The binder covered a surface of strands and loops on a TfoX N-terminal domain-containing protein from Sphingomonadales, where exposed hydrophobic side chains lay among charged residues.

Target sequence: MATDRRTVEFLVEQMAGGGTVSAKAMFGEFGIYCDGKMVALVCDDHLFVKPTGGGRAFAAGSEEAPPYPGAKPCLLIDAEKWDDREWLAEIVRITSQELPAPKVRTKRKSG

Starting design, a helical minibinder of 91 residues: QISKKQFLKLLKAIINLVKNEDFLNATMKEYKEYNEVEDEEELYEEFEDQFGYEDEEVEKLRKNLSKKQFIAVNYLTIQAWRIYLRLKRAQ

Predicted starting complex, target first:
């Protein structure tokens, strides 16, 4: 029941207008990155975008649900939106811009 | 679909399993076969950001975990969820 890699490859291509978009496998599901930030998860062939103020406003009316038990709720993006490259690029761009810089990748020692 | 009580029972069981050092080590070897994110600090911080800090009971359970145990718990939770979804669809 893992996410189909072809589904993820399609989504990455659809999102390409939003920045430098790529995906990495994570335990049989996928994380989608834009400009070095993980902006979305693909779990069980469903697309979950990390919530931001602008992302919620742009995707007004989207359901929020955790991608797996114990996870924070994300914006669940209906599959009918997946064919809309401009829409997907925009939510990815907004999300990438509004998420904080990756702490894990730039972690600084602080006392 | 899964209730908070059911999730907490699952989480407690997984935490008890990863306290066994041999089980933890085997789990860590397995997760690397399914994972393209090789930096364990990156994985830890992505799960730290995503995994439910806002729930007090979940936070109490997770705060005593080592970094390796935390990664293993999240990996096993995701695997258990994938199995649950497969079983649900087969019915």
């Amino acid at each position: 029941m893992a996410t189909d890699r072809r589904t993820v490859e399609f989504l990455v291509e659809q999102m390409a207008g939003g920045g430098t978009v790529s995906a990495k496998a994570m335990f049989g599901e996928f994380g989608i990155y834009c400009d070095g930030k993980m902006v979305a998860l693909v779990c069980d062939d469903h697309l979950f975008v990390k919530p931001t103020g602008g992302g919620r406003a742009f995707a007004a009316g989207s359901e929020e649900a955790p991608p797996y038990p114990g996870a924070k709720p994300c914006l669940l993006i209906d599959a009918e939106k997946w064919d809309d490259r401009e829409w997907l690029a925009e939510i990815v761009r907004i999300t990438s811009q509004e998420l904080p810089a990756p702490k894990v990748r730039t972690k600084r020692k602080s006392g | 679909q899964i209730s908070k009580k059911q999730f907490l029972k699952l989480l407690k069981a997984i935490i008890n399993l990863v306290k066994n050092e041999d089980f933890l080590n085997a789990t860590m070897k397995e997760y690397k076969e399914y994972n393209e994110v090789e930096d364990e600090e990156e994985l830890y911080e992505e799960f730290e950001d995503q995994f439910g800090y806002e729930d007090e009971e979940v936070e109490k359970l997770r705060k005593n975990l080592s970094k390796k145990q935390f990664i293993a718990v999240n990996y096993l939770t995701i695997q258990a969820w994938r199995i649950y979804l497969r079983l649900k669809r087969a019915q």

On the target, the site included a strand running through K24, A25 and M26 into the F27 loop, another loop spanning Y68 to K72, the charged residues R5, E29, D44 and K50, and a basic C-terminal tail. All structures and changes in binding described here were computed, and none was measured. Each trial edited the working design, the best variant up to that point, and was compared with it. Edited residues always belong to the binder, and their contact partners to the target.

The first trial, Q50Y/R82M, was predicted to impair binding. Q50, in helix 3, had hydrogen-bonded to the backbone of target K72, while R82, in helix 5, had formed a salt bridge with E29 and a hydrogen bond to the F27 backbone. Methionine can supply neither of arginine's polar interactions, a plausible cost, but the variant could not be placed reliably on the target.

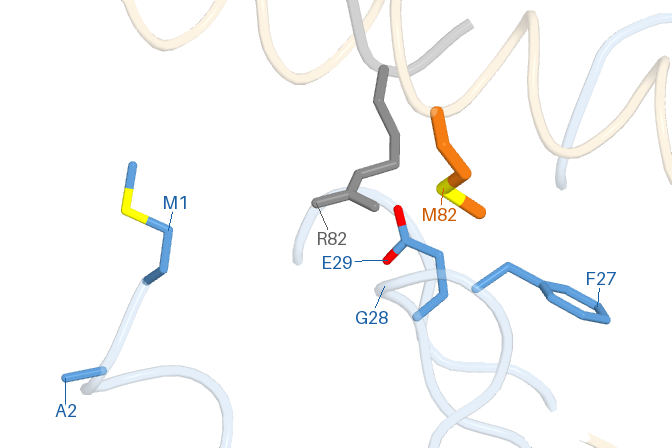
R82M beside target M1, A2, F27, G28 and E29, with the old side chain gray, the new one orange and target residues blue. Each close-up shows one of several predicted models, with close polar atoms joined by dashes; the discussion ignores those that don't recur across predictions.

In trial 2, E36Q/E45W was expected to reduce affinity. Both glutamates had formed salt bridges, the loop residue E36 with target R5 and E45, in helix 3, with K107. The new binding geometry was uncertain, but removing both charges presumably weakened attraction to these basic residues.

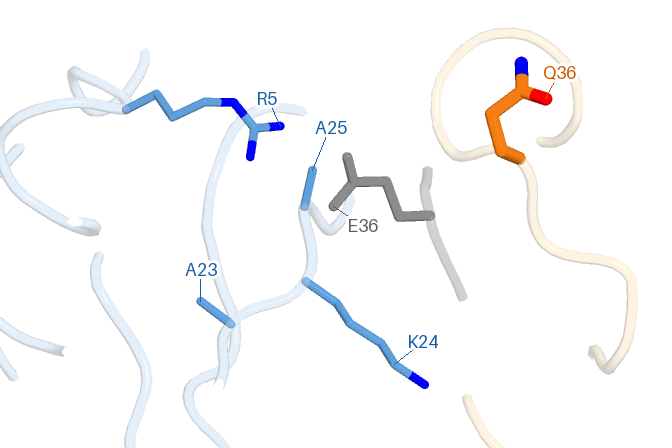
E36Q, overlaid on the earlier pose, near target R5, K24 and A25.

Y31F/E54A, in trial 3, was also predicted to impair binding. Y31, in helix 2, had rested against target F27, whereas E54 had no persistent partner. Phenylalanine preserves the aromatic ring, and no dependable pose emerged, so the contacts did not explain this result.

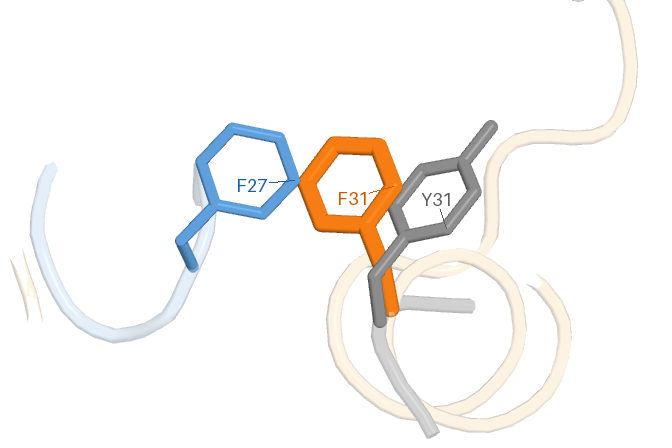
Y31F, overlaid on the earlier pose, beside target F27.

Reduced affinity was expected for E36H/Y75W in trial 4. Besides pairing with target R5, E36 had lain along K24 and A25 and hydrogen-bonded to the A25 backbone, and Y75 had touched F27. Histidine lacks the negative charge and tryptophan might crowd F27, although the modelled complex was too uncertain to show either effect.

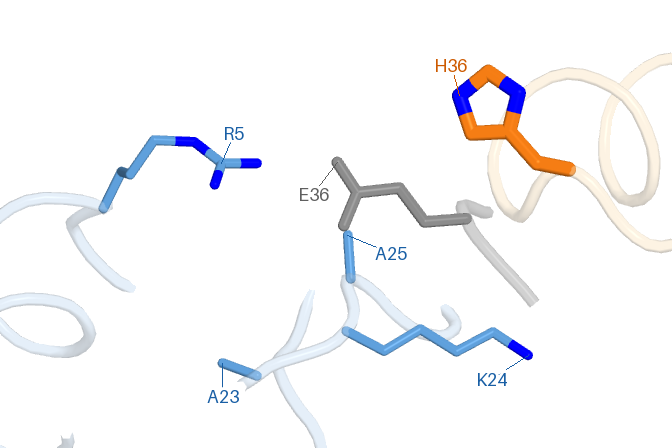
E36H with target R5, A23, K24 and A25.

Trial 5 tested E36Q/Q79Y, which was predicted to impair binding and gave no reliable pose. It removed the charge facing target R5 and replaced a helix 5 glutamine that had hydrogen-bonded to the F27 backbone. The recurrence of E36Q cast suspicion on that edit without isolating it.

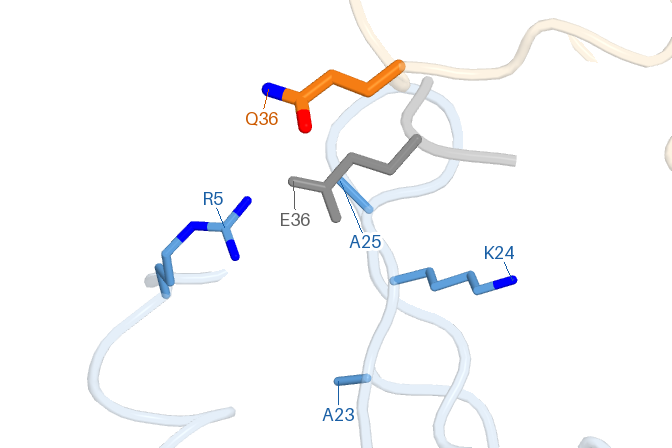
E36Q, superimposed on the earlier pose, with target R5 and A23 to A25.

With E42D/L43Y, trial 6 was expected to reduce affinity. In helix 3, E42 had hydrogen-bonded to target Y33, and L43 had nestled against M26 and F27. Aspartate may have been too short or tyrosine too bulky, but their contacts could not be established.

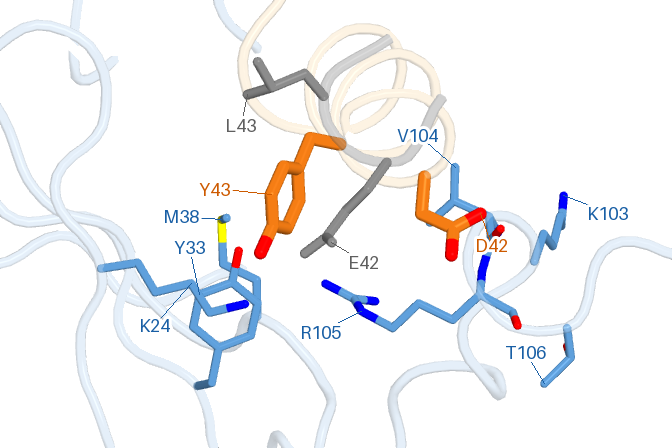
L43Y and E42D, overlaid on the earlier pose, near target K24, Y33, M38 and K103 to T106.

D49N/Y53V, in trial 7, was predicted to improve binding and entered the working design. N49 kept the backbone hydrogen bond that D49 had made to target K72. V53 settled against G70, where Y53 had made no lasting contact, while binder F51 lost its own contact with G70. A compact valine may suit the exposed backbone of a glycine, though its contribution was not separated from that of N49.

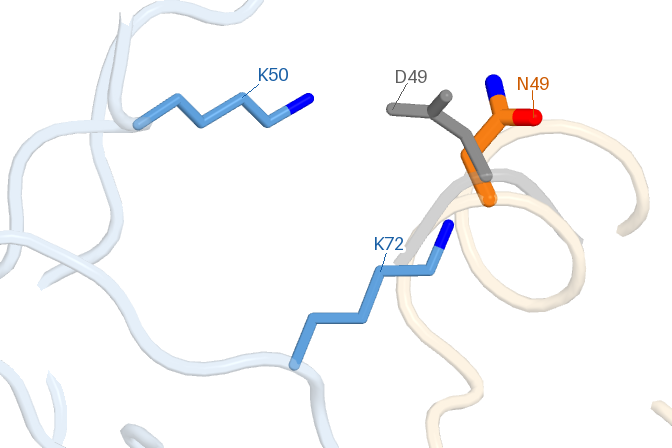
D49N beside target K50 and K72.

In trial 8, Q50L/L85Y was expected to reduce affinity sharply. In the working design, Q50 touched target L41 and hydrogen-bonded to Y68 and the K72 backbone, and L85 lay against D44. Leucine cannot form side-chain hydrogen bonds, and tyrosine needs more room at position 85. Either could have mattered, as the variant had no trustworthy pose to distinguish them.

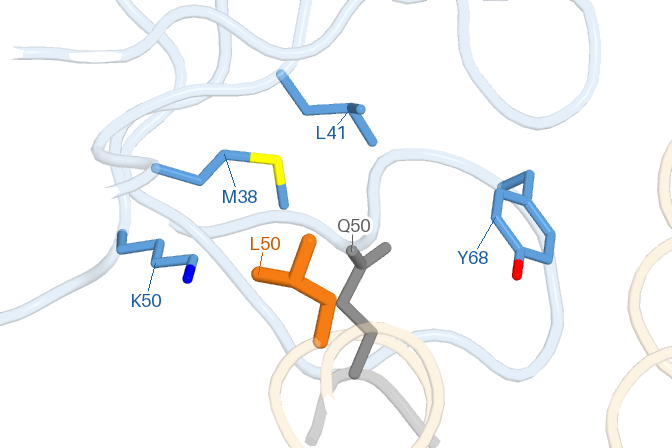
Q50L among target M38, L41, K50 and Y68.

Trial 9 introduced R62L/T77I, which was expected to enhance affinity and was carried forward. T77, in helix 5, had only grazed target P69, whereas I77 sat against it. Position 62, in helix 4, had no stable partner before or after. Better hydrophobic contact with the proline ring was therefore the visible candidate, although R62L may have helped indirectly.

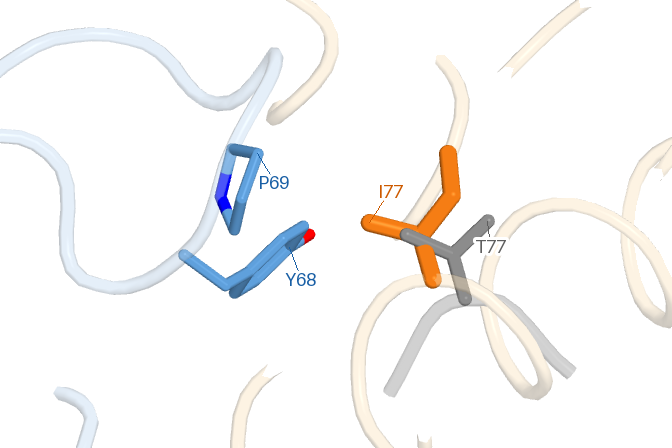
T77I next to target Y68 and P69.

F7K/Y34I was predicted to impair binding severely in trial 10. F7, in helix 1, had covered target P69 and G70, while Y34 at this stage only brushed A25. The variant's placement was unresolved, but a charged lysine would be a poor substitute for an aromatic ring against proline.

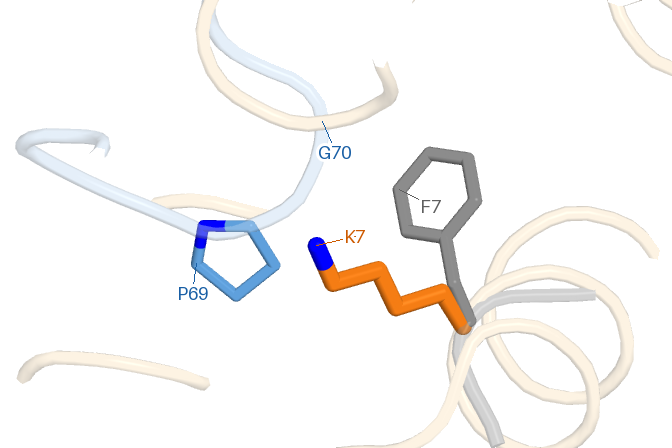
F7K, overlaid on the earlier pose, beside target P69 and G70.

For Q50E/R82L, in trial 11, a large reduction in affinity was expected. Q50 had shared a backbone hydrogen bond with target K72, and R82 had touched A2 and paired with E29. No credible pose was obtained. As in trial 1, a hydrophobic residue at position 82 could not preserve the salt bridge, but position 50 again changed with it.

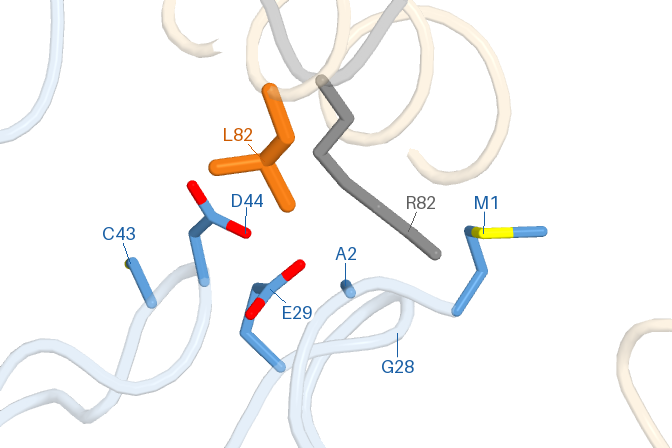
R82L near target M1, A2, E29 and D44.

Trial 12, N35R/E45D, was predicted to impair binding greatly. Loop position 35 made only glancing contacts with either side chain. E45 had lain against target R105 in a salt bridge, whereas D45 paired with K103. Binder V37 also lost contact with M26, and binder Q50 gained one with M38. These modest shifts did not clearly account for so large an effect.

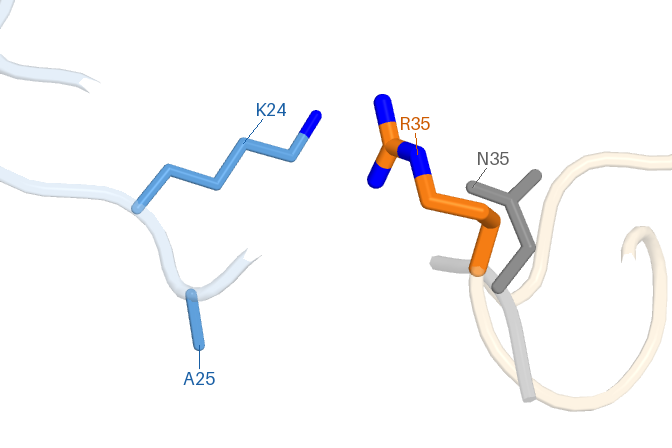
N35R beside target K24 and A25, with the old binder overlaid on the new pose.

F47A/N49E, in trial 13, left predicted binding essentially unchanged and was not retained. A47 still touched target F27, and E49 kept the backbone hydrogen bond to K72. Binder N35 gained contact with M26 and hydrogen bonds to the F27 and G28 backbone, which may have offset the loss of the ring.

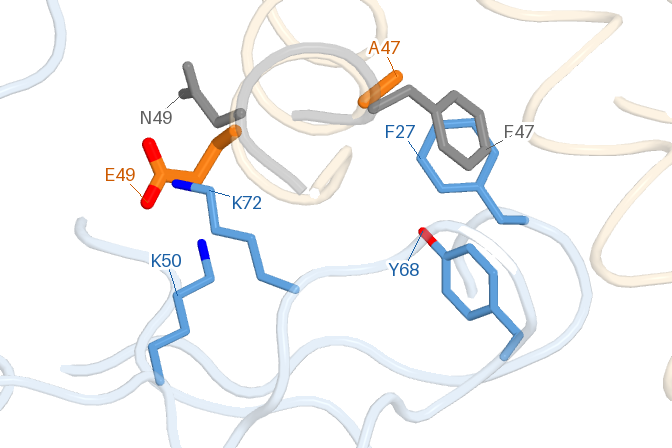
N49E and F47A with target F27, K50, Y68 and K72.

In trial 14, E36W/Q79N was expected to reduce affinity substantially. W36 kept the backbone pairing with target A25 and reached M26, Y33 and M38, but lost glutamate's salt bridge to R5 and its side-chain hydrogen bond to A25. The shorter N79 no longer bonded to the F27 backbone, and binder V37 and I78 lost contact with M26 and F27, respectively. Added bulk apparently could not replace well-placed polar interactions.

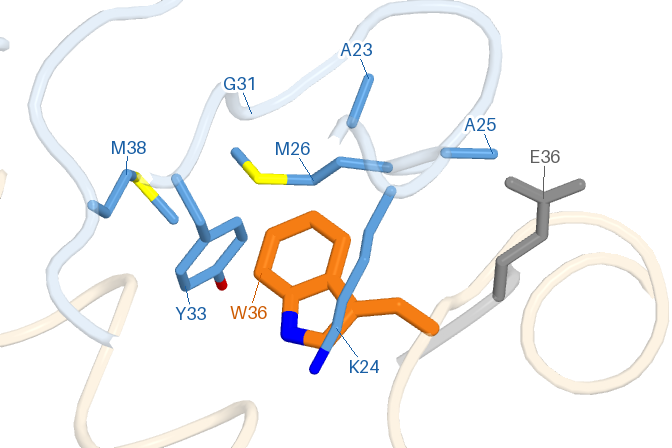
E36W among target K24, A25, M26, Y33 and M38.

A26K/E45N, in trial 15, was predicted to improve binding and was adopted. Binder position 26, in helix 2, had no regular target contact in either form. N45 exchanged the salt bridge with target R105 for a hydrogen bond to its backbone and contact with V104. A neutral amide may thus suit the tail's main chain, although an indirect effect of K26 remained possible.

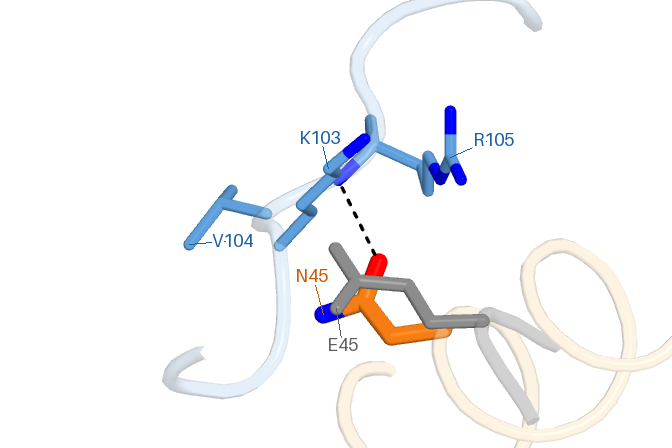
E45N alongside target K103, V104 and R105.

Trial 16 tested L62Y/R89E, for which a steep reduction in affinity was expected. L62 had by then acquired a backbone hydrogen bond to target R108, which Y62 lacked. R89 had formed a salt bridge with D44, whereas E89 placed a like charge beside it, and binder L85 also lost contact there. Repulsion was a likely contributor, though it was not tested alone.

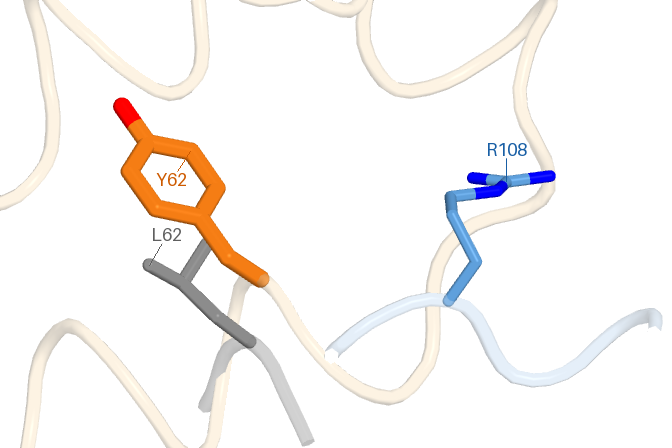
L62Y with target R108.

The best design overall carried A26K/E45N/D49N/Y53V/R62L/T77I and was predicted to bind far better than the starting design, with a confidently modelled interface.

Final sequence: QISKKQFLKLLKAIINLVKNEDFLNKTMKEYKEYNEVEDEEELYNEFENQFGVEDEEVEKLLKNLSKKQFIAVNYLIIQAWRIYLRLKRAQ

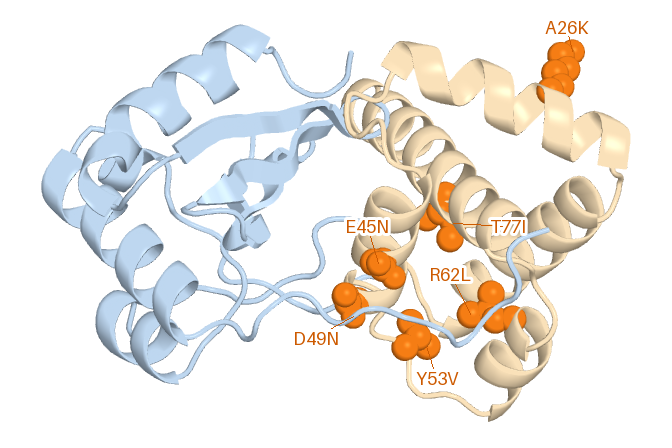
The final complex, with the target pale blue, the binder pale orange and side chains that differ from the start as orange spheres.

Taken together, the predictions favored hydrophobic cover over two target loops. Binder Y31, Y34, L43, Y75 and I78 surrounded target F27, while I2, F7, V53, I77 and W81 covered the stretch from Y68 to G70. Around this core they favored a binder glutamate at position 36 facing R5, glutamines at 50 and 79, and arginines at 82 and 89, the last facing D44. Along the basic tail, the preferred design used N45 and N49 for hydrogen bonds to the backbone and E48 for salt bridges with K107 and R108.

Because every edit was paired, these preferences remained inferences. The ring at binder position 47 appeared dispensable, at least alongside N49E. The changes to avoid were a charge against target P69, an acid beside D44, loss of the acid facing R5, and hydrophobic or shorter replacements for the hydrogen-bonding side chains at binder positions 50, 79 and 82.